Side-chain swaps in a minibinder against the chemokine SCYA108

The target was the CC chemokine SCYA108 from Epinephelus, possibly one domain of it, and the binder was a 76-residue helical miniprotein. All structures and effects described here came from computation, and none was measured at the bench.

Target: MKTLVTLALLTLICYLRHSSGTAAVDAVTKDGCCPGVLQRKIPKGFVKDIVNIPNNCHPKAMVFTTVCDEKYCIDADWTWAQIRQEEFNTSKSDFNIHKCAKKGQNV

Starting design: SEELMRRFLREMGEAHRDFMRFYRSAAERFERYKAQAGGSPEAAAAADDAEIEMTMLKEVNAKRIESIILDFLAQQ

The two are predicted to dock like this:
């Protein structure tokens, strides 16, 4: 019975990964640079912080930090990102409203 | 092992309820603002924001479910 349960749960994990269109999350380097950038829209309620990377880094990026402490390297030259950053700096009331309930993490 | 199964089912249920609550709210906002989008740029932007929220809620929930399953399998 444990073998069948294990196979069913592993199959479910595969299904969850295939049924969800996910962009890769790029790691920010220890120097604070991004090796690459994405054009990924992130909803206000999930955004905890937006910071530009250092000026000596290329490509130019904004690092969006989610409520789950995941970091997205977003193209700083993208109009959508510039508008979202201005919204964040002007009024934070719609930002950071969701909770991250990851197991074993502080939320 | 029965205690482990009860914890697993509890965590799966909590994840489902949290997801459905936020997803229904976002979907209701999406439908409301989509109906207004032809006459209001503000409504069109709000519909877009609701749609991207629905997408990210699915992704966050999928990762949460995966974490619950992997934790259960690791402790059997």
């Amino acid at each position: 019975m444990k073998t069948l349960v294990t196979l069913a749960l592993l199959t479910l994990i595969c299904y969850l990964r295939h049924s969800s269109g996910t962009a890769a999350v790029d790691a920010v380097t220890k120097d604070g640079c991004c090796p690459g950038v994405l054009q990924r829209k992130i909803p206000k309620g999930f955004v905890k912080d937006i910071v530009n990377i250092p000026n000596n880094c290329h490509p130019k990026a904004m690092v969006f930090t989610t409520v789950c402490d995941e970091k997205y390297c977003i193209d700083a030259d993208w109009t959508w990102a510039q508008i979202r950053q201005e919204e964040f700096n002007t009024s934070k009331s719609d930002f950071n409203i969701h909770k991250c309930a990851k197991k074993g993490q502080n939320v | 092992s029965e205690e482990l199964m009860r914890r697993f089912l509890r965590e799966m249920g909590e994840a489902h309820r949290d997801f459905m609550r936020f997803y229904r709210s976002a979907a209701e906002r999406f439908e409301r603002y989509k109906a207004q989008a032809g006459g209001s740029p503000e409504a069109a932007a709000a519909a877009d924001d609701a749609e991207i929220e629905m997408t990210m809620l699915k992704e966050v929930n999928a990762k949460r479910i995966e974490s619950i399953i992997l934790d259960f399998l690791a402790q059997q």

The binder sat mainly on its second helix. I52, M56, L57 and V60 covered the target's K41–F46 stretch, flanked by salt bridges, while I65, I69, L70, F72 and L73 lay along the target helix bearing L9, I13 and L16. The first helix contributed F8 and F22. Below, swapped residues are always the binder's.

1. The first step was D48→N, at a helix 2 aspartate that formed a salt bridge with target K41. The variant scored below the starting design, which remained the running best. N48 only grazed K41, probably because a neutral amide lacks the charge that attracted the lysine.

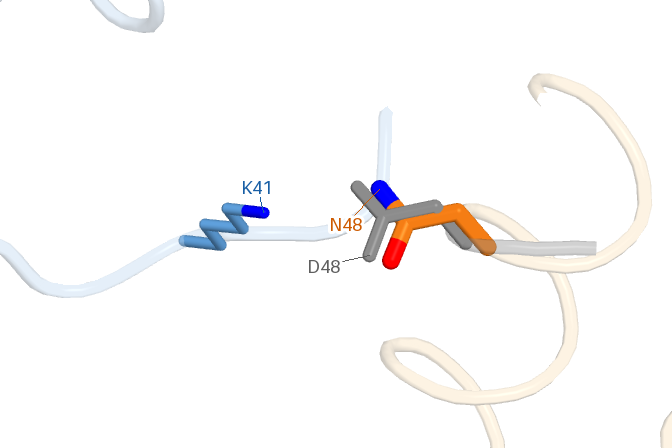
D48→N beside target K41, with the old side chain in gray, the new one in orange and target residues in blue. Each close-up shows one of several predicted models, with close polar atoms joined by dashes; the text counts only contacts that most of the models share.

2. I52→L altered a helix 2 residue resting against target K41 and P43. Predicted affinity increased, and this became the running best. L52 kept the same partners, while binder D49 gained contact with target P43 and K44, including a hydrogen bond to the K44 backbone. Binder D48 lost its salt bridge, and F22 its contact with target H98. Leucine's different branching may have let the helix settle more favorably against this loop.

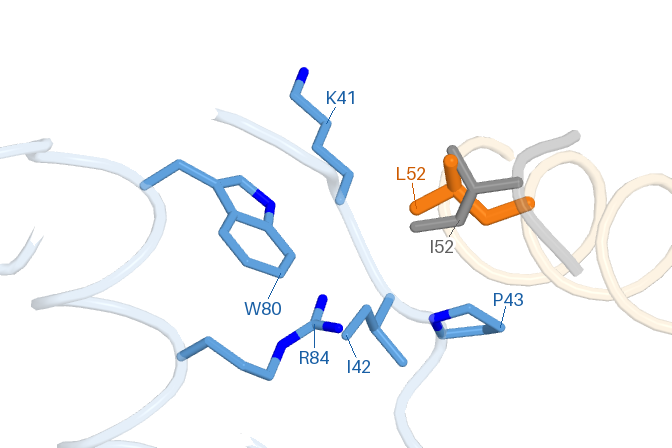
I52→L among target K41, I42, P43, W80 and R84.

3. D49→K replaced the aspartate that touched target P43, hydrogen-bonded to the K44 backbone and paired with R84. The variant was predicted to bind far worse and was dropped. No reliable bound arrangement emerged. Lysine cannot accept that hydrogen bond, and its positive charge was probably repelled by K44 and R84.

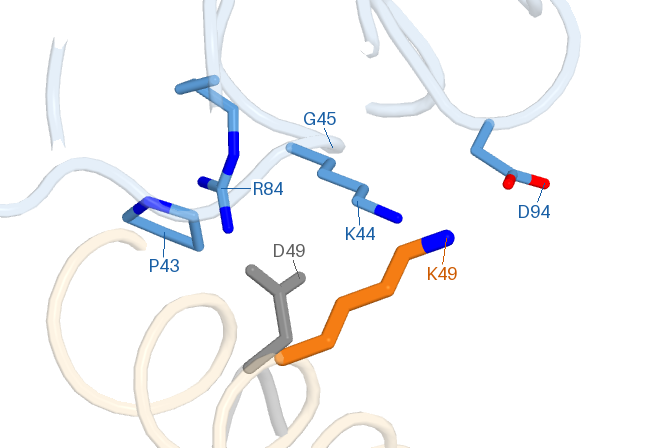
D49→K overlaid on the running best's pose, near target P43, K44, G45 and R84.

4. F8→Y added a hydroxyl to the helix 1 ring lying against target L9. Predicted affinity was essentially unchanged, so F8 stayed. Y8 made only faint contact with L9, while binder F22 regained target H98. Close packing here seemed to matter little.

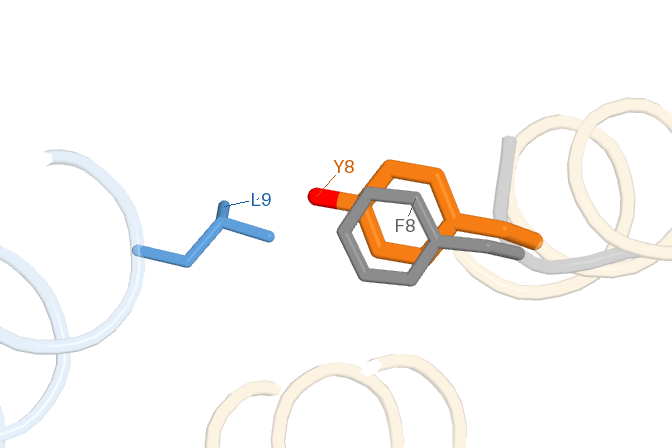
F8→Y next to target L9.

5. M56→F put a ring in place of the methionine covering target I42, P43 and F46. The result was inferior by the score and was set aside. F56 touched the same residues, so the contacts did not explain the loss. Flexible methionine may simply have fitted this surface more closely than phenylalanine.

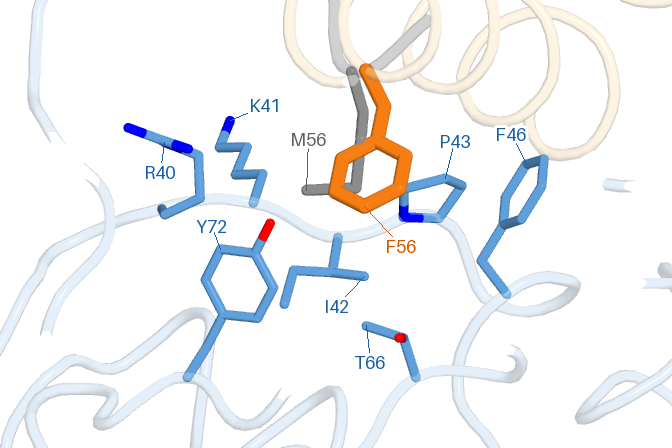
M56→F near target I42, P43, F46 and Y72.

6. This step combined M56→W, over target I42, P43 and F46, with I69→Y, where isoleucine met target L9, L12 and I13. The pair scored level with the running best and was not kept. The pose shifted, and W56 additionally reached target R40 and Y72. Y69 found no lasting partner, and binder I65 and L70 lost their contacts with the target helix. A gain at one end may have offset a loss at the other, but neither swap was tested alone.

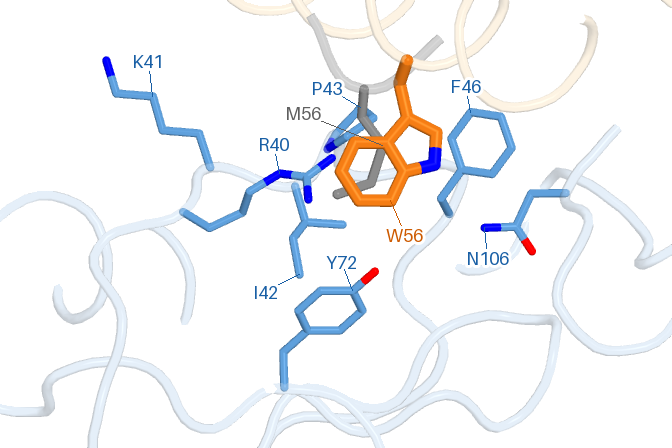
M56→W among target R40, I42, P43, F46 and Y72.

7. L73→Y changed a leucine near the end of helix 2 that touched target T6, L9 and L10. Predicted affinity held steady, and L73 was retained. Y73 merely brushed T6, while binder E59 and K63 picked up target S20, perhaps compensating.

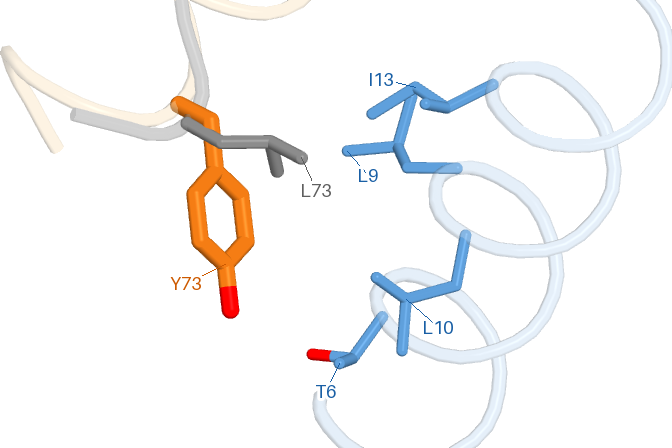
L73→Y beside target T6, L9, L10 and I13.

8. L73→W placed a larger ring at the same site, facing target T6, L9 and L10. It was predicted to bind about as well as the running best, which stood. W73 kept only L9, the S20 contacts appeared again, and binder E66 reached target L16. This end of the helix apparently accommodated bulk without profiting from it.

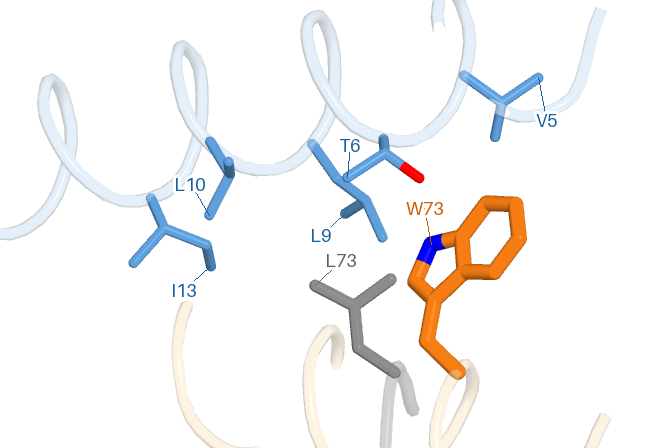
L73→W beside target V5, T6, L9, L10 and I13.

9. V60→F enlarged a mid-helix valine that, in the running best, lay against target C68. Predicted affinity was lower, and the valine stayed. F60 touched both F46 and C68, but binder D49 lost its packing against target K44. The ring may have wedged the helix slightly away from that loop.

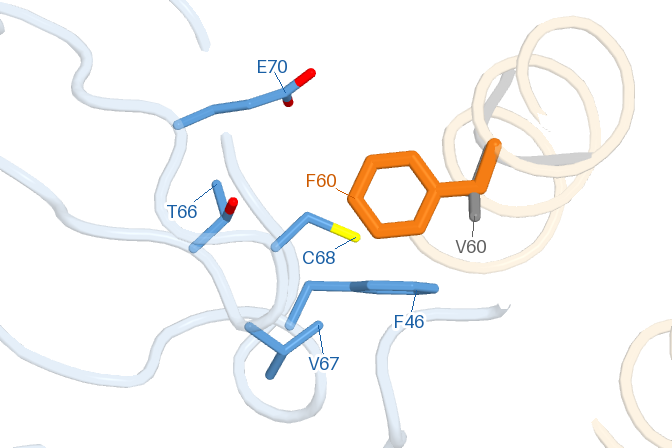
V60→F among target F46, T66, V67, C68 and E70.

10. L70→V shortened a side chain in contact with target I13. The variant was comparable by the score and was not carried forward. V70 was only just within reach of I13 and R17, suggesting that the leucine's contact contributed little.

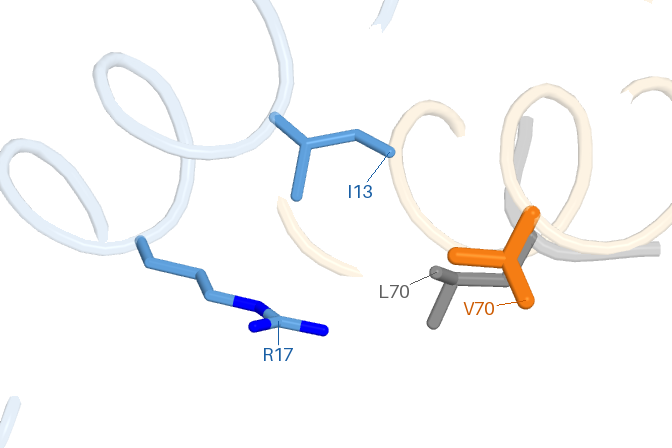
L70→V near target I13 and R17.

11. R64→A and E66→I were made together in helix 2. R64 had leaned on target A101, and E66 had touched target I13 and formed a salt bridge with R17. The pair was superior by the score and became the running best. The A64 backbone hydrogen-bonded to target Q105, and I66 lay against I13, L16, R17 and V107. Binder E11 and D71 formed salt bridges with target K102, and F22 regained H98. Removing an arginine may have eased the approach of the target's lysine-rich tail, and isoleucine plausibly suited the nonpolar helix face, but this step could not separate the two.

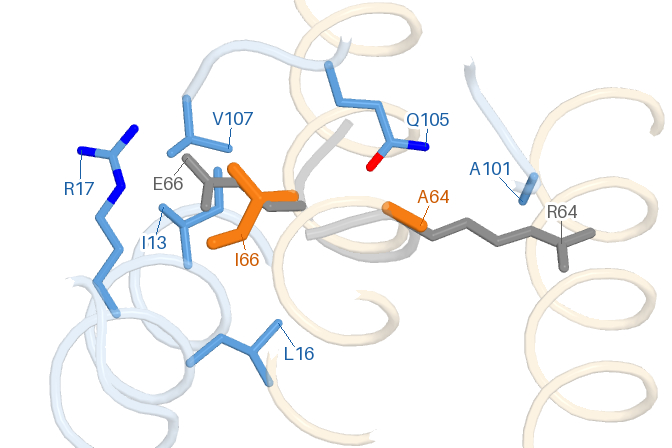
R64→A and E66→I with target I13, L16, R17, A101, Q105 and V107.

12. F22→R replaced the helix 1 ring resting on target H98. The variant was predicted to bind better and took over as the running best. R22 hydrogen-bonded to the backbone of target K99. Binder E53 gained target F46, and V60 traded F46 for A101, while the E11 salt bridge and the I66 contact with V107 disappeared. A long hydrogen-bond donor probably suited this loop better than a ring whose contact had come and gone.

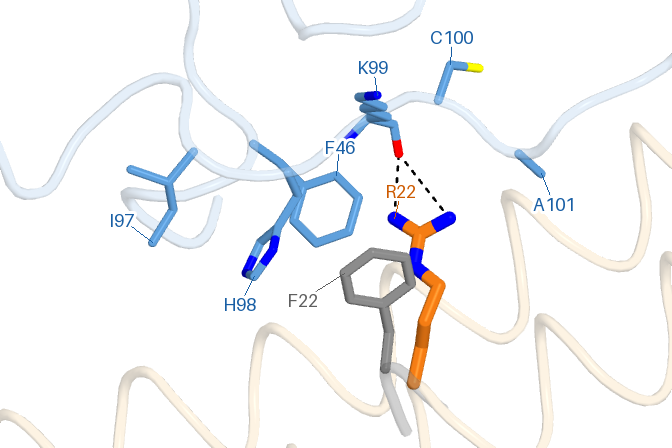
F22→R near target H98, K99, C100 and A101.

13. L52→F, against target K41 and P43, was paired with D71→V, at an aspartate that by then had no stable partner. The pair scored far below the running best and was discarded. The pose moved, with F52 meeting target I42, P43, F46 and Y72 and V71 still unengaged. Binder R22 and D49 both lost their hydrogen bonds to the target backbone, although D49 found F46 and H98 instead. The bulky ring may have displaced the helix, but a role for V71 could not be excluded.

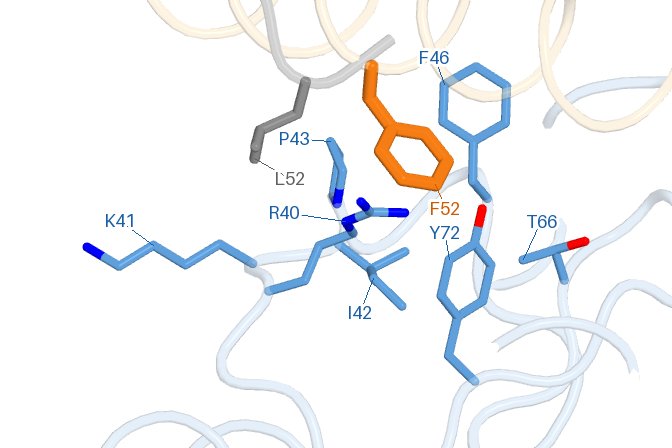
L52→F among target K41, I42, P43, F46 and Y72.

14. L73→M exchanged the leucine on target T6, L9 and L10 for a more flexible chain. Predicted affinity stayed about the same, so the running best was unchanged. M73 held L9 and L10, and binder I68 reached target K103. Like the rings tried earlier, it pointed to a tolerant position.

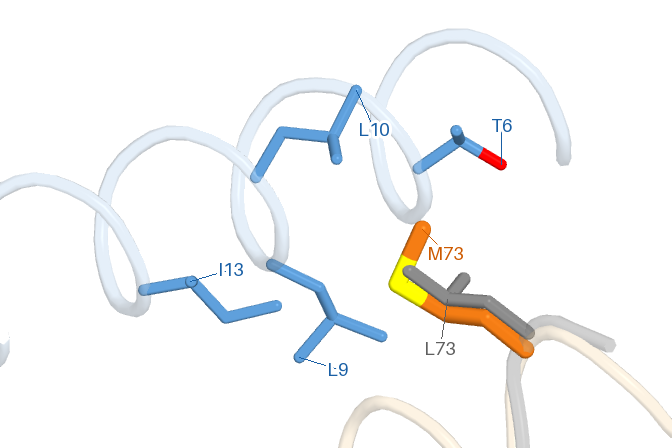
L73→M beside target T6, L9, L10 and I13.

15. I66→E restored the original glutamate where isoleucine touched target I13, L16 and R17. The reversion scored on a par with the running best, and I66 was kept. E66 gave up L16 but recovered the R17 salt bridge, apparently an even trade. This suggested that R64→A supplied much of the gain in step 11, although the binder had since acquired R22.

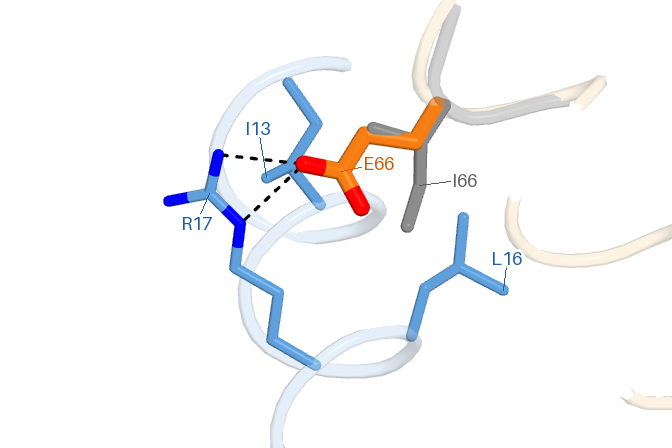
I66→E facing target I13, L16 and R17.

16. D49→W was combined with L73→Y. D49 had engaged target P43, K44 and R84, and L73 had covered target T6, L9 and L10. Predicted affinity decreased sharply, and the pair was rejected. The binder adopted a different pose, with W49 against target F46 and Y73 skimming T6. Since L73→Y alone had been neutral in an earlier design, losing the aspartate's hydrogen bond and salt bridge was the likelier cause, consistent with step 3.

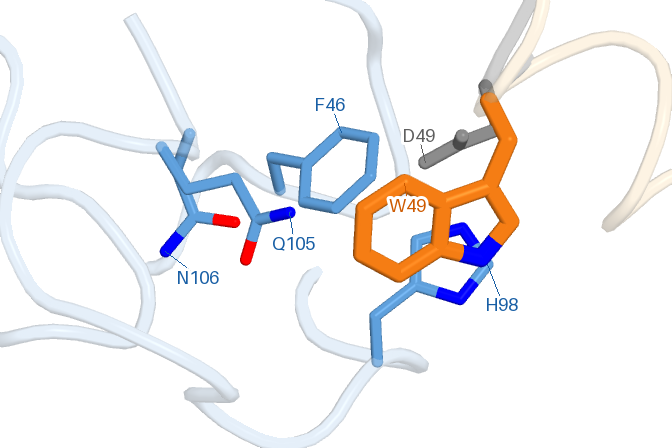
D49→W near target F46, H98, Q105 and N106, with the earlier binder overlaid on the variant's pose.

The best design overall came from step 12 and carried F22→R, I52→L, R64→A and E66→I. It was predicted to bind far better than the starting design, with a confidently modelled interface.

Final design: SEELMRRFLREMGEAHRDFMRRYRSAAERFERYKAQAGGSPEAAAAADDAELEMTMLKEVNAKAIISIILDFLAQQ

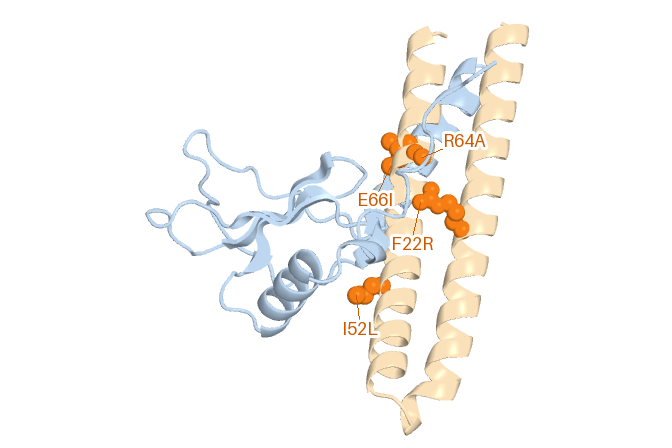
The final complex, with the target in pale blue, the binder in pale orange and side chains that differ from the start as orange spheres.

Against this target, the predictions favored a long helix anchored at the K41–F46 stretch. Binder position 49 called for aspartate, pairing with target R84 and the K44 backbone, and the nearby core did best with moderately sized nonpolar side chains: L52, M56 and V60. Arginine at 22, reaching the target's K99 backbone, was preferred to phenylalanine, and alanine at 64 probably to arginine. Position 66 accepted either isoleucine or glutamate against target I13 and R17, while 8, 70 and 73 tolerated the swaps tried. Binder E59 and K63 kept their salt bridges to target R40 and E70, and I65 and I69 lined the target helix, though none was tested alone. The predictions argued against lysine or tryptophan at 49, phenylalanine at 56, 60 and probably 52, and neutralizing D48 while it paired with target K41.